# Variants of an antibody Fv against a SnoaL-like domain-containing protein

The target was a SnoaL-like domain-containing protein from Pseudomonadota.

Target sequence: MTNRSNLDIVRATYEGKSEDNGRNLLAALAPDAEWTEAAGFPYAGTYVGPQAIVENVFQRLGSEWDGYRAAVDRYFVDGDNVVAQGFYHGTYRATGKSFTASFAHVYTLKDGKIVKFEQIVDSAKVWEAMRA

Starting Fv, numbered sequentially along each chain: VH: QITLKESGPTLVKPTQTLTLTCTVSGFDVAFYYMHWIRQPPGKALEWLGVIGVSGTTYYNAAFMSRLTITKDNSKNQVVLTMNNMDPVDTATYYCARQSLFNKYLAYWGQGTLVTVSS VL: DIQMTQSPSSLSASVGDRVTITCKASQDIGILLAWYQQKPGKAPKLLIYDARKLETGVPDRFSGSGYGTDFTFTISSLQPEDIATYFCQQYFSLPQTFGQGTKLEIK

The predicted pose of the binder on its target:
């Protein structure tokens, strides 16, 4: 069993370089983890398992946005739940427009693995960057 | 330590089928897009194709009638099959791992030279 | 398919020189361009991605710039270990395509 707290596991997915954050997230995901992007978000949906998350979230964000990142301001921990609160930043490649949007990411962990992720986000800011 | 290693025959006769296996270590192939690229002697690199995390493949149109890429996640392997080999297919063949968030090729295998001759 | 035209095809320079290599795409690819170093008998090594971002562990004498169709790769002060072939690659669309390479030699 890992010696890492749920907080440490979640922090490792934000606080490094993008490829390291992504690798740490993939290592922390349960095989059947439910990853929900907010219903108003451009990539809305629930994706199950690491492969679906890579294909439907990571690859789309990387290919369509320059510098898309989640900058966490603070974390909240309650039992098996961790909330990361902060701001997204990025530039939509097709329009050249940049945005800043507030988010909260709600993680549920079991036995040191992420079993559920839910995004809450100011989707209007994201859509504004995508509009010509 | 991330490594990719291409293995298979180094000599193939014209019309035969080439099968190359890329065995990886230091990462789980299930989570990455994996590419095949070749370099004919003295020529530019040629992209052959890619297999995604869900098994979806995309092939260079110049080769797609002869080309199959498959992935075996349990063995951490990606396999290239190329039918009907011709002497012009003589090249060094590379597998490569795509970056997680974009489509540049972050890690490459050492390559294997395949010679096609009678 | 997007053609990548690289110049020069070969280049000879002295240690300490500033070296510049250019890559031109046949259509607008934004910043979706990488630069690789390949030494004889070795795998290509990624140096720069997204036109200007330095890969981890790559010395800062290497840099890239450009947007759209015109891209530049620079070694600010050439070192003996920089003898290699350098090539660009676009990843804007499939098939991914590569420049023909620039062979760099020390005088």
């Amino acid at each position: 069993m890992t010696n890492r707290s749920n907080l440490d596991i979640v922090r490792a997915t934000y606080e490094g370089k993008s490829e390291d954050n992504g690798r740490n997230l993939l290592a922390a995901l349960a095989p059947d983890a439910e990853w929900t992007e907010a219903a108003g978000f451009p990539y809305a949906g629930t994706y199950v398992g690491p492969q679906a998350i890579v294909e439907n979230v990571f690859q789309r964000l990387g290919s369509e946005w320059d510098g898309y990142r989640a900058a966490v301001d603070r974390y909240f921990v309650d039992g098996d739940n961790v909330v990361a609160q902060g701001f997204y930043h990025g530039t939509y490649r097709a329009t050249g427009k940049s945005f800043t949007a507030s988010f909260a990411h709600v993680y549920t962990l079991k036995d040191g693995k992420i079993v559920k992720f839910e995004q809450i986000v100011d989707s209007a800011k994201v859509w504004e960057a995508m509009r010509a | 330590q991330i490594t990719l290693k291409e293995s298979g025959p180094t000599l193939v006769k014209p019309t035969q089928t080439l099968t190359l296996t890329c065995t990886v270590s230091g990462f789980d192939v299930a989570f990455y897009y994996m590419h095949w690229i070749r370099q004919p002697p003295g020529k530019a690199l040629e992209w052959l194709g890619v297999i995604g995390v869900s098994g979806t493949t995309y092939y260079n149109a110049a080769f797609m009638s002869r080309l199959t890429i498959t992935k075996d996640n349990s063995k951490n392997q990606v396999v290239l099959t190329m039918n009907n080999m011709d002497p012009v297919d003589t090249a060094t063949y590379y597998c490569a791992r795509q970056s997680l968030f974009n489509k540049y090729l972050a890690y490459w295998g050492q390559g294997t030279l395949v010679t096609v001759s009678s | 398919d997007i053609q990548m035209t690289q110049s020069p095809s070969s280049l000879s320079a002295s240690v300490g020189d500033r070296v510049t290599i250019t890559c031109k795409a046949s259509q607008d690819i934004g910043i979706l361009l990488a630069w690789y170093q390949q030494k004889p008998g070795k795998a290509p090594k990624l140096l720069i991605y997204d036109a200007r971002k330095l890969e981890t562990g790559v010395p800062d004498r290497f840099s890239g710039s450009g947007y759209g169709t015109d891209f530049t790769f620079t070694i600010s002060s050439l070192q003996p270990e920089d003898i290699a072939t350098y090539f660009c690659q676009q990843y804007f669309s499939l098939p991914q395509t590569f420049g023909q390479g620039t062979k760099l030699e020390i005088k």

All structures and binding changes were predicted computationally, and none was measured.

## 1. Light-chain G30N

Light-chain G30, in CDR-H1's light-chain counterpart CDR-L1, had no consistent contact with the target. The predicted verdict on G30N was a severely impaired binder. The variant could not be placed reliably on the target. The contacts did not explain this, although the loop may need a backbone conformation that favors glycine.

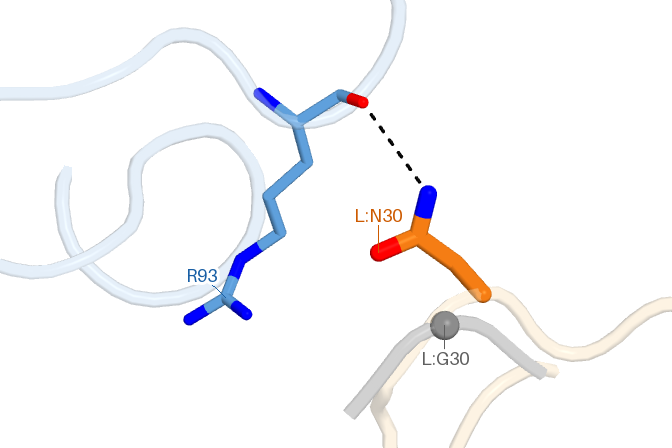
Light-chain G30N near target R93, with the old side chain gray, the new one orange and the target blue. Only one of the repeated predictions is pictured each time, with dashes for its possible hydrogen bonds; the text follows the consensus of the predictions, so the two can differ.

## 2. Heavy-chain Y33H

Heavy-chain Y33, in CDR-H1, rested against target Q59. In the modelled complex, Y33H bound far less favorably than the working design. No dependable binding orientation emerged, suggesting that the smaller, more polar ring could not replace the tyrosine's packing.

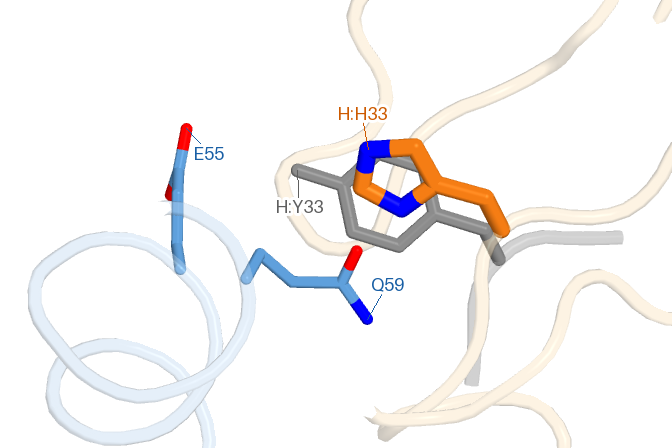
Heavy-chain Y33H with target E55 and Q59.

## 3. Heavy-chain V53P

Heavy-chain V53, in CDR-H2, lay against the helical target residues Q51, V54 and E55. With V53P introduced, predicted affinity rose sharply, and the variant became the working design. Proline kept the same partners, while target E55 gained packing from heavy-chain Y33 and a backbone hydrogen bond with heavy-chain S54. Proline probably stiffened the loop in a suitable shape, outweighing a lost backbone hydrogen bond between heavy-chain F101 and target E19.

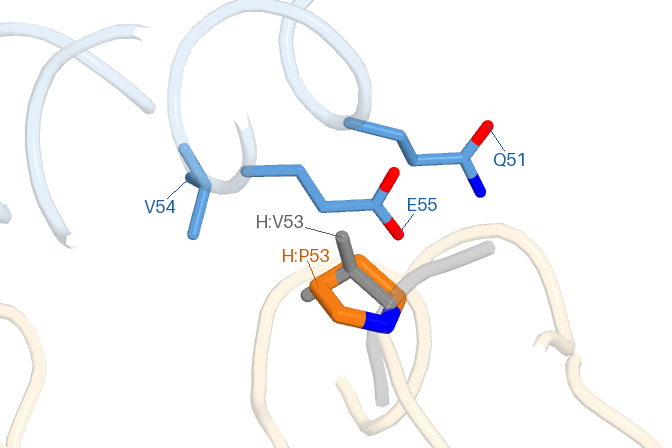
Heavy-chain V53P with target Q51, V54 and E55.

## 4. Heavy-chain R97T

Heavy-chain R97, in CDR-H3, only grazed target E19. R97T was predicted to be an equivalent binder and was not kept. Threonine made no lasting target contact, consistent with a peripheral position. Heavy-chain F101 regained its bond to target E19, while heavy-chain L100 lost contact with target V54.

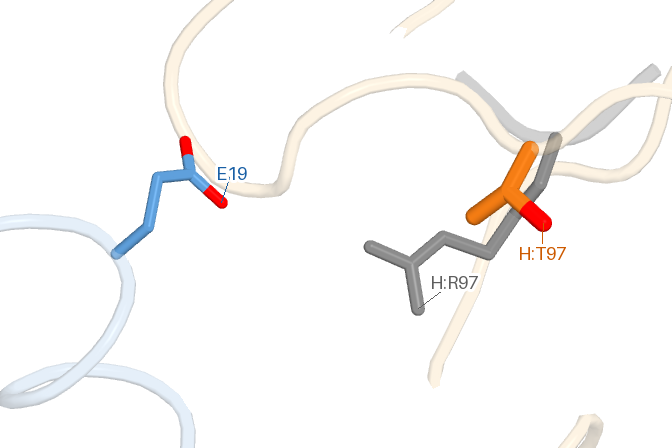
Heavy-chain R97T with target E19.

## 5. Heavy-chain K103Y

Heavy-chain K103, in CDR-H3, had marginal contact with target Q59. In the computed complex, K103Y bound less favorably than the working design. Tyrosine packed against and hydrogen-bonded to target Q59 and S63, and target E19 gained polar partners. However, heavy-chain S99 and L100 lost their backbone bonds to target Q59, and heavy-chain N102 its bond to target G62. The ring apparently displaced interactions worth more than those it added.

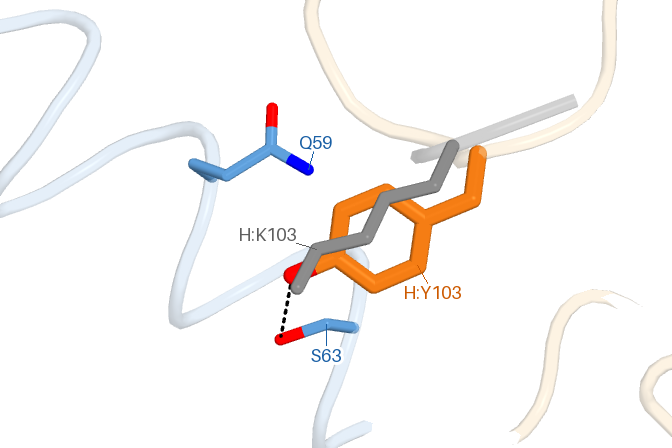
Heavy-chain K103Y with target Q59 and S63.

## 6. Heavy-chain G52F/L100P

Heavy-chain G52, in CDR-H2, brushed target E55. Heavy-chain L100, in CDR-H3, nestled against target G22, L26 and F58 and made backbone hydrogen bonds to E19 and Q59. With G52F/L100P introduced, predicted affinity fell steeply. No reliable complex was obtained. Proline removes a backbone hydrogen-bond donor and phenylalanine adds bulk, so either swap could have been responsible.

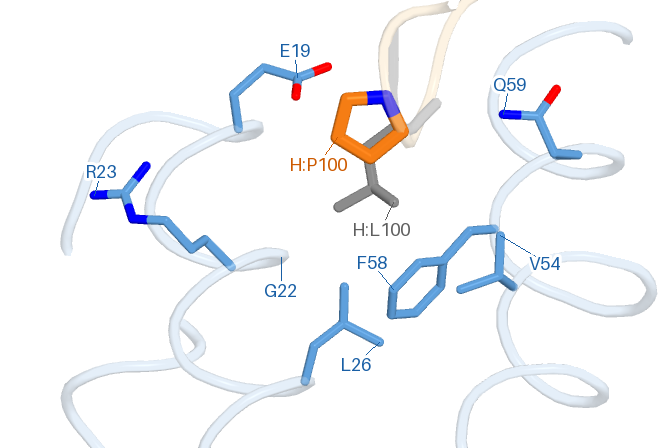
Heavy-chain L100P, superimposed on the earlier design's pose, with target E19, G22, L26, F58 and Q59.

## 7. Heavy-chain N102G

Heavy-chain N102, in CDR-H3, hydrogen-bonded to the backbone of target G62. The predicted verdict on N102G was an improved binder, and the swap was carried forward. Glycine formed a backbone hydrogen bond to target Q59, and heavy-chain F101 recovered its bond to target E19. Removing the side chain may have let the loop settle against the helices.

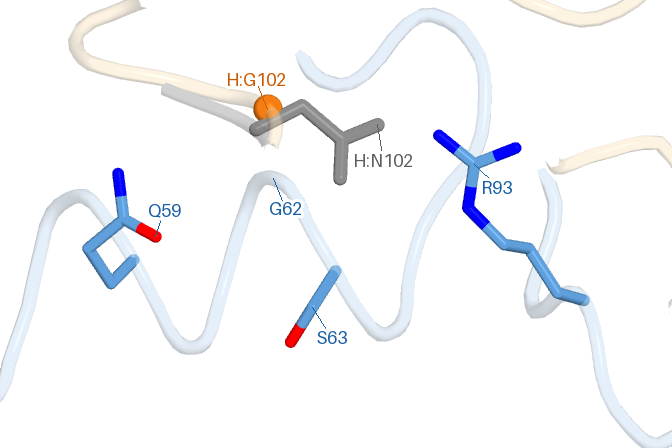
Heavy-chain N102G with target Q59, G62, S63 and R93.

## 8. Heavy-chain L100R

This step changed only heavy-chain L100, which contacted target G22, L26 and F58 and bonded through its backbone to E19 and Q59. As modelled, L100R bound far less favorably than the working design. Its placement was uncertain, probably because a long, charged side chain did not suit this nonpolar patch.

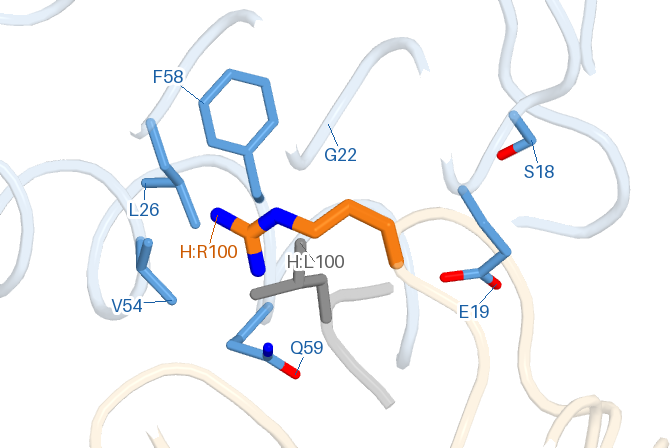
Heavy-chain L100R with target E19, G22, L26, F58 and Q59.

## 9. Heavy-chain G52S/light-chain L32S

Heavy-chain G52 scarcely reached target E55, and light-chain L32, in CDR-L1, leaned on target R93. With both replaced by serine, predicted affinity rose, and the pair entered the working design. Heavy-chain S52 hydrogen-bonded to target E55, and light-chain S32 to target R93. Small hydroxyl groups plausibly suited these charged partners, but neither swap was tested alone.

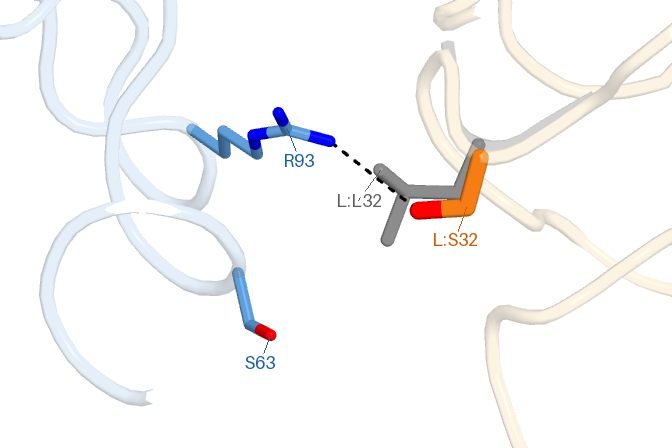
Light-chain L32S with target S63 and R93.

## 10. Heavy-chain G102T

Heavy-chain G102 made a backbone hydrogen bond to target Q59. G102T was predicted to be an impaired binder. Threonine touched target G62 instead, and the bonds from heavy-chain F101 to target E19 and light-chain S32 to target R93 disappeared. Like asparagine, threonine seemed to hinder the loop shape that glycine allowed.

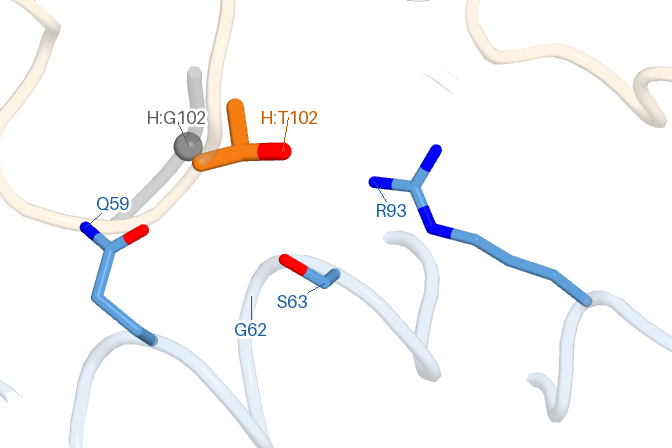
Heavy-chain G102T with target Q59, G62, S63 and R93.

## 11. Heavy-chain S99G

Heavy-chain S99, in CDR-H3, engaged target Q59 through a backbone hydrogen bond. In the modelled complex, S99G bound about as favorably as the working design and was not adopted. That bond survived, presumably because it needed no side chain. Heavy-chain K103 gained contact with target S63, while other contacts with target V54, Q59 and R93 lapsed without evident cost.

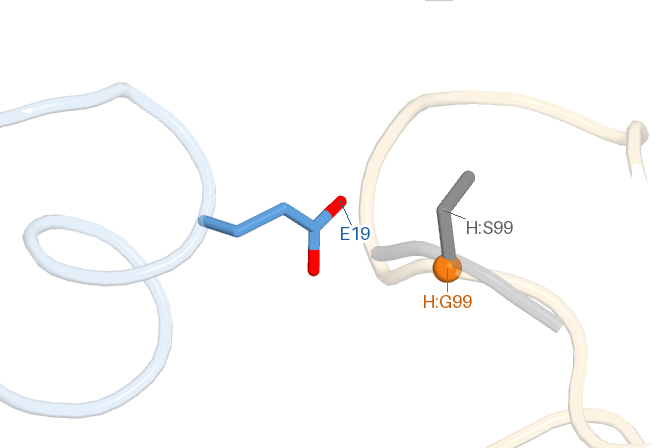
Heavy-chain S99G with target E19.

## 12. Heavy-chain S99T/F101D

Heavy-chain S99 bonded to target Q59, while heavy-chain F101, in the same loop, covered target S18, E19, G22 and F58 and made a backbone bond to E19. With S99T/F101D introduced, predicted affinity fell sharply. Threonine preserved the bond to target Q59, but aspartate retained only the F58 contact. Heavy-chain Y32 reached target L26, whereas heavy-chain L100 lost its bond to target E19 and light-chain S32 its bond to target R93. Lost aromatic packing and repulsion from target E19 were plausible causes, although S99T may have contributed.

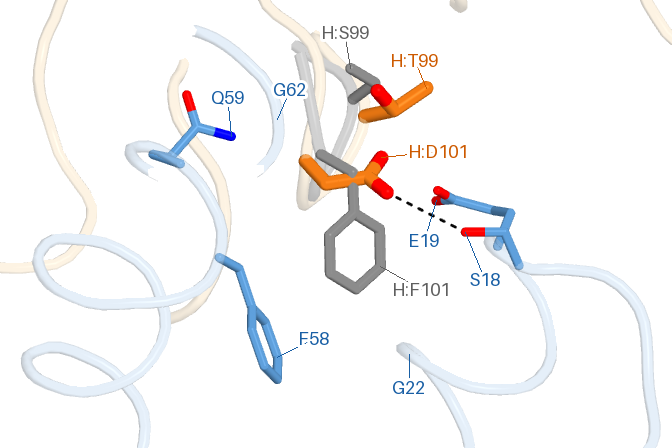
Heavy-chain S99T/F101D with target S18, E19, G22, F58 and Q59.

## 13. Heavy-chain S99N

Asparagine replaced heavy-chain S99, a backbone partner of target Q59. The predicted verdict was an equivalent binder, leaving the working design unchanged. The bond again persisted, suggesting that this position acted mainly through its backbone. Heavy-chain L100 and F101 lost their bonds to target E19, and the latter its contact with target S18, with no apparent penalty.

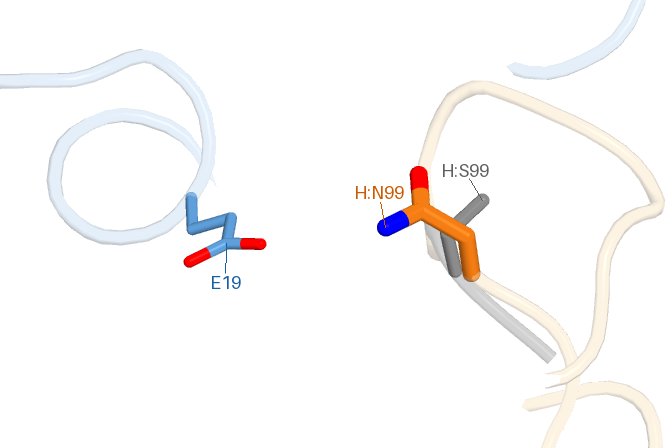
Heavy-chain S99N with target E19.

## 14. Heavy-chain F31Y

Heavy-chain F31, in CDR-H1, sat against target P50. In the computed complex, F31Y bound about as favorably as the working design and was not retained. Tyrosine contacted both target P50 and Q51. The shared ring probably did the useful packing, with little added by the hydroxyl.

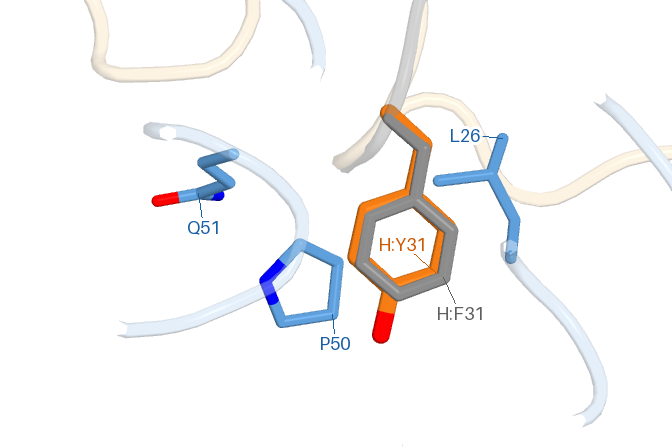
Heavy-chain F31Y with target L26, P50 and Q51.

## 15. Heavy-chain F101T

Heavy-chain F101 spanned target S18, E19, G22 and F58. With F101T introduced, predicted affinity fell. Threonine only skimmed target F58, Q59, G62 and S63, and heavy-chain L100 lost its bond to target E19. New packing elsewhere, on target L26, Q51 and S63, did not compensate. Together with step 12, this suggested that small polar residues could not fill the ring's place.

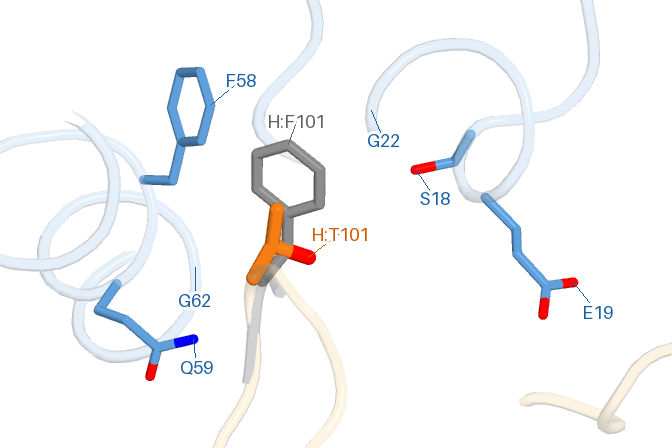
Heavy-chain F101T with target S18, E19, G22 and F58.

## 16. Heavy-chain P53K

Heavy-chain P53 fitted against target Q51, V54 and E55, with a backbone bond to Q51. As modelled, P53K bound far less favorably than the working design. No trustworthy arrangement was found. Despite the nearby negative charge of target E55, the site appeared to prefer compact nonpolar residues to a long, flexible cation.

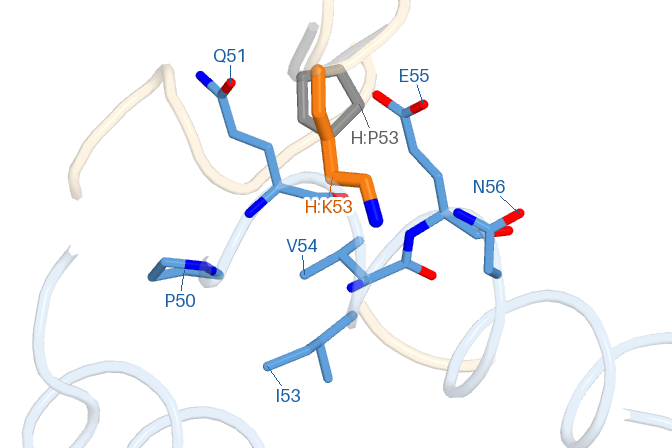
Heavy-chain P53K, superimposed on the earlier design's pose, with target Q51, V54 and E55.

## 17. Heavy-chain Y33G/S54G

Heavy-chain Y33 packed against target E55 and Q59, and heavy-chain S54, in CDR-H2, held target E55 through backbone and side-chain hydrogen bonds. With Y33G/S54G introduced, predicted affinity dropped steeply. Of these contacts, only the backbone bond remained. Others with target E19, V54 and Q59 were lost too, although heavy-chain R97 gained a salt bridge to target E19. Losing the ring, the hydroxyl or both may have loosened the interface.

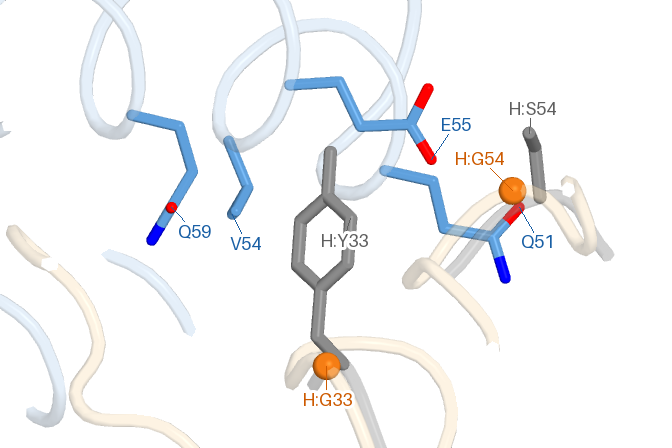
Heavy-chain Y33G/S54G with target Q51, V54, E55 and Q59.

## Final design and target preferences

The best design came from step 9 and carried heavy-chain G52S/V53P/N102G and light-chain L32S. It was predicted to bind far better than the start, with a confidently modelled interface.

Final sequence: VH: QITLKESGPTLVKPTQTLTLTCTVSGFDVAFYYMHWIRQPPGKALEWLGVISPSGTTYYNAAFMSRLTITKDNSKNQVVLTMNNMDPVDTATYYCARQSLFGKYLAYWGQGTLVTVSS VL: DIQMTQSPSSLSASVGDRVTITCKASQDIGISLAWYQQKPGKAPKLLIYDARKLETGVPDRFSGSGYGTDFTFTISSLQPEDIATYFCQQYFSLPQTFGQGTKLEIK

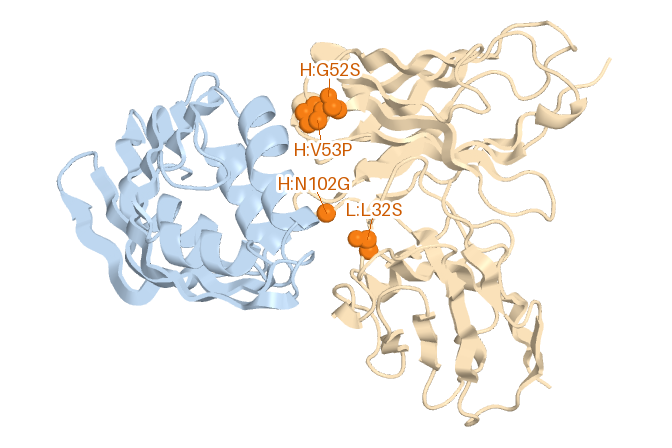
The final complex, with the target pale blue, the binder pale orange and side chains that differ from the start as orange spheres.

The predictions favored large hydrophobic residues at heavy-chain L100 and F101, covering the patch around target G22, L26 and F58. They also favored glycine at heavy-chain position 102, within a loop that hydrogen-bonded to target Q59 largely through its backbone. Along target Q51 to Q59, the preferred heavy-chain residues were a rigid P53 and an aromatic Y33, with the small polar S52 and S54 bonding to target E55. In the final model, light-chain S32 and D50 engaged target R93, and light-chain R52 and K53 formed salt bridges with target D66, although their separate contributions were untested.

Heavy-chain positions 31, 97 and 99 tolerated the single swaps tried. The predictions disfavored long cations at heavy-chain positions 53 and 100, smaller residues at 33 and 101, a side chain at 102 and tyrosine at 103, as well as asparagine at light-chain position 30. Added contacts did not appear to help when they cost CDR-H3 its backbone bonds to target Q59.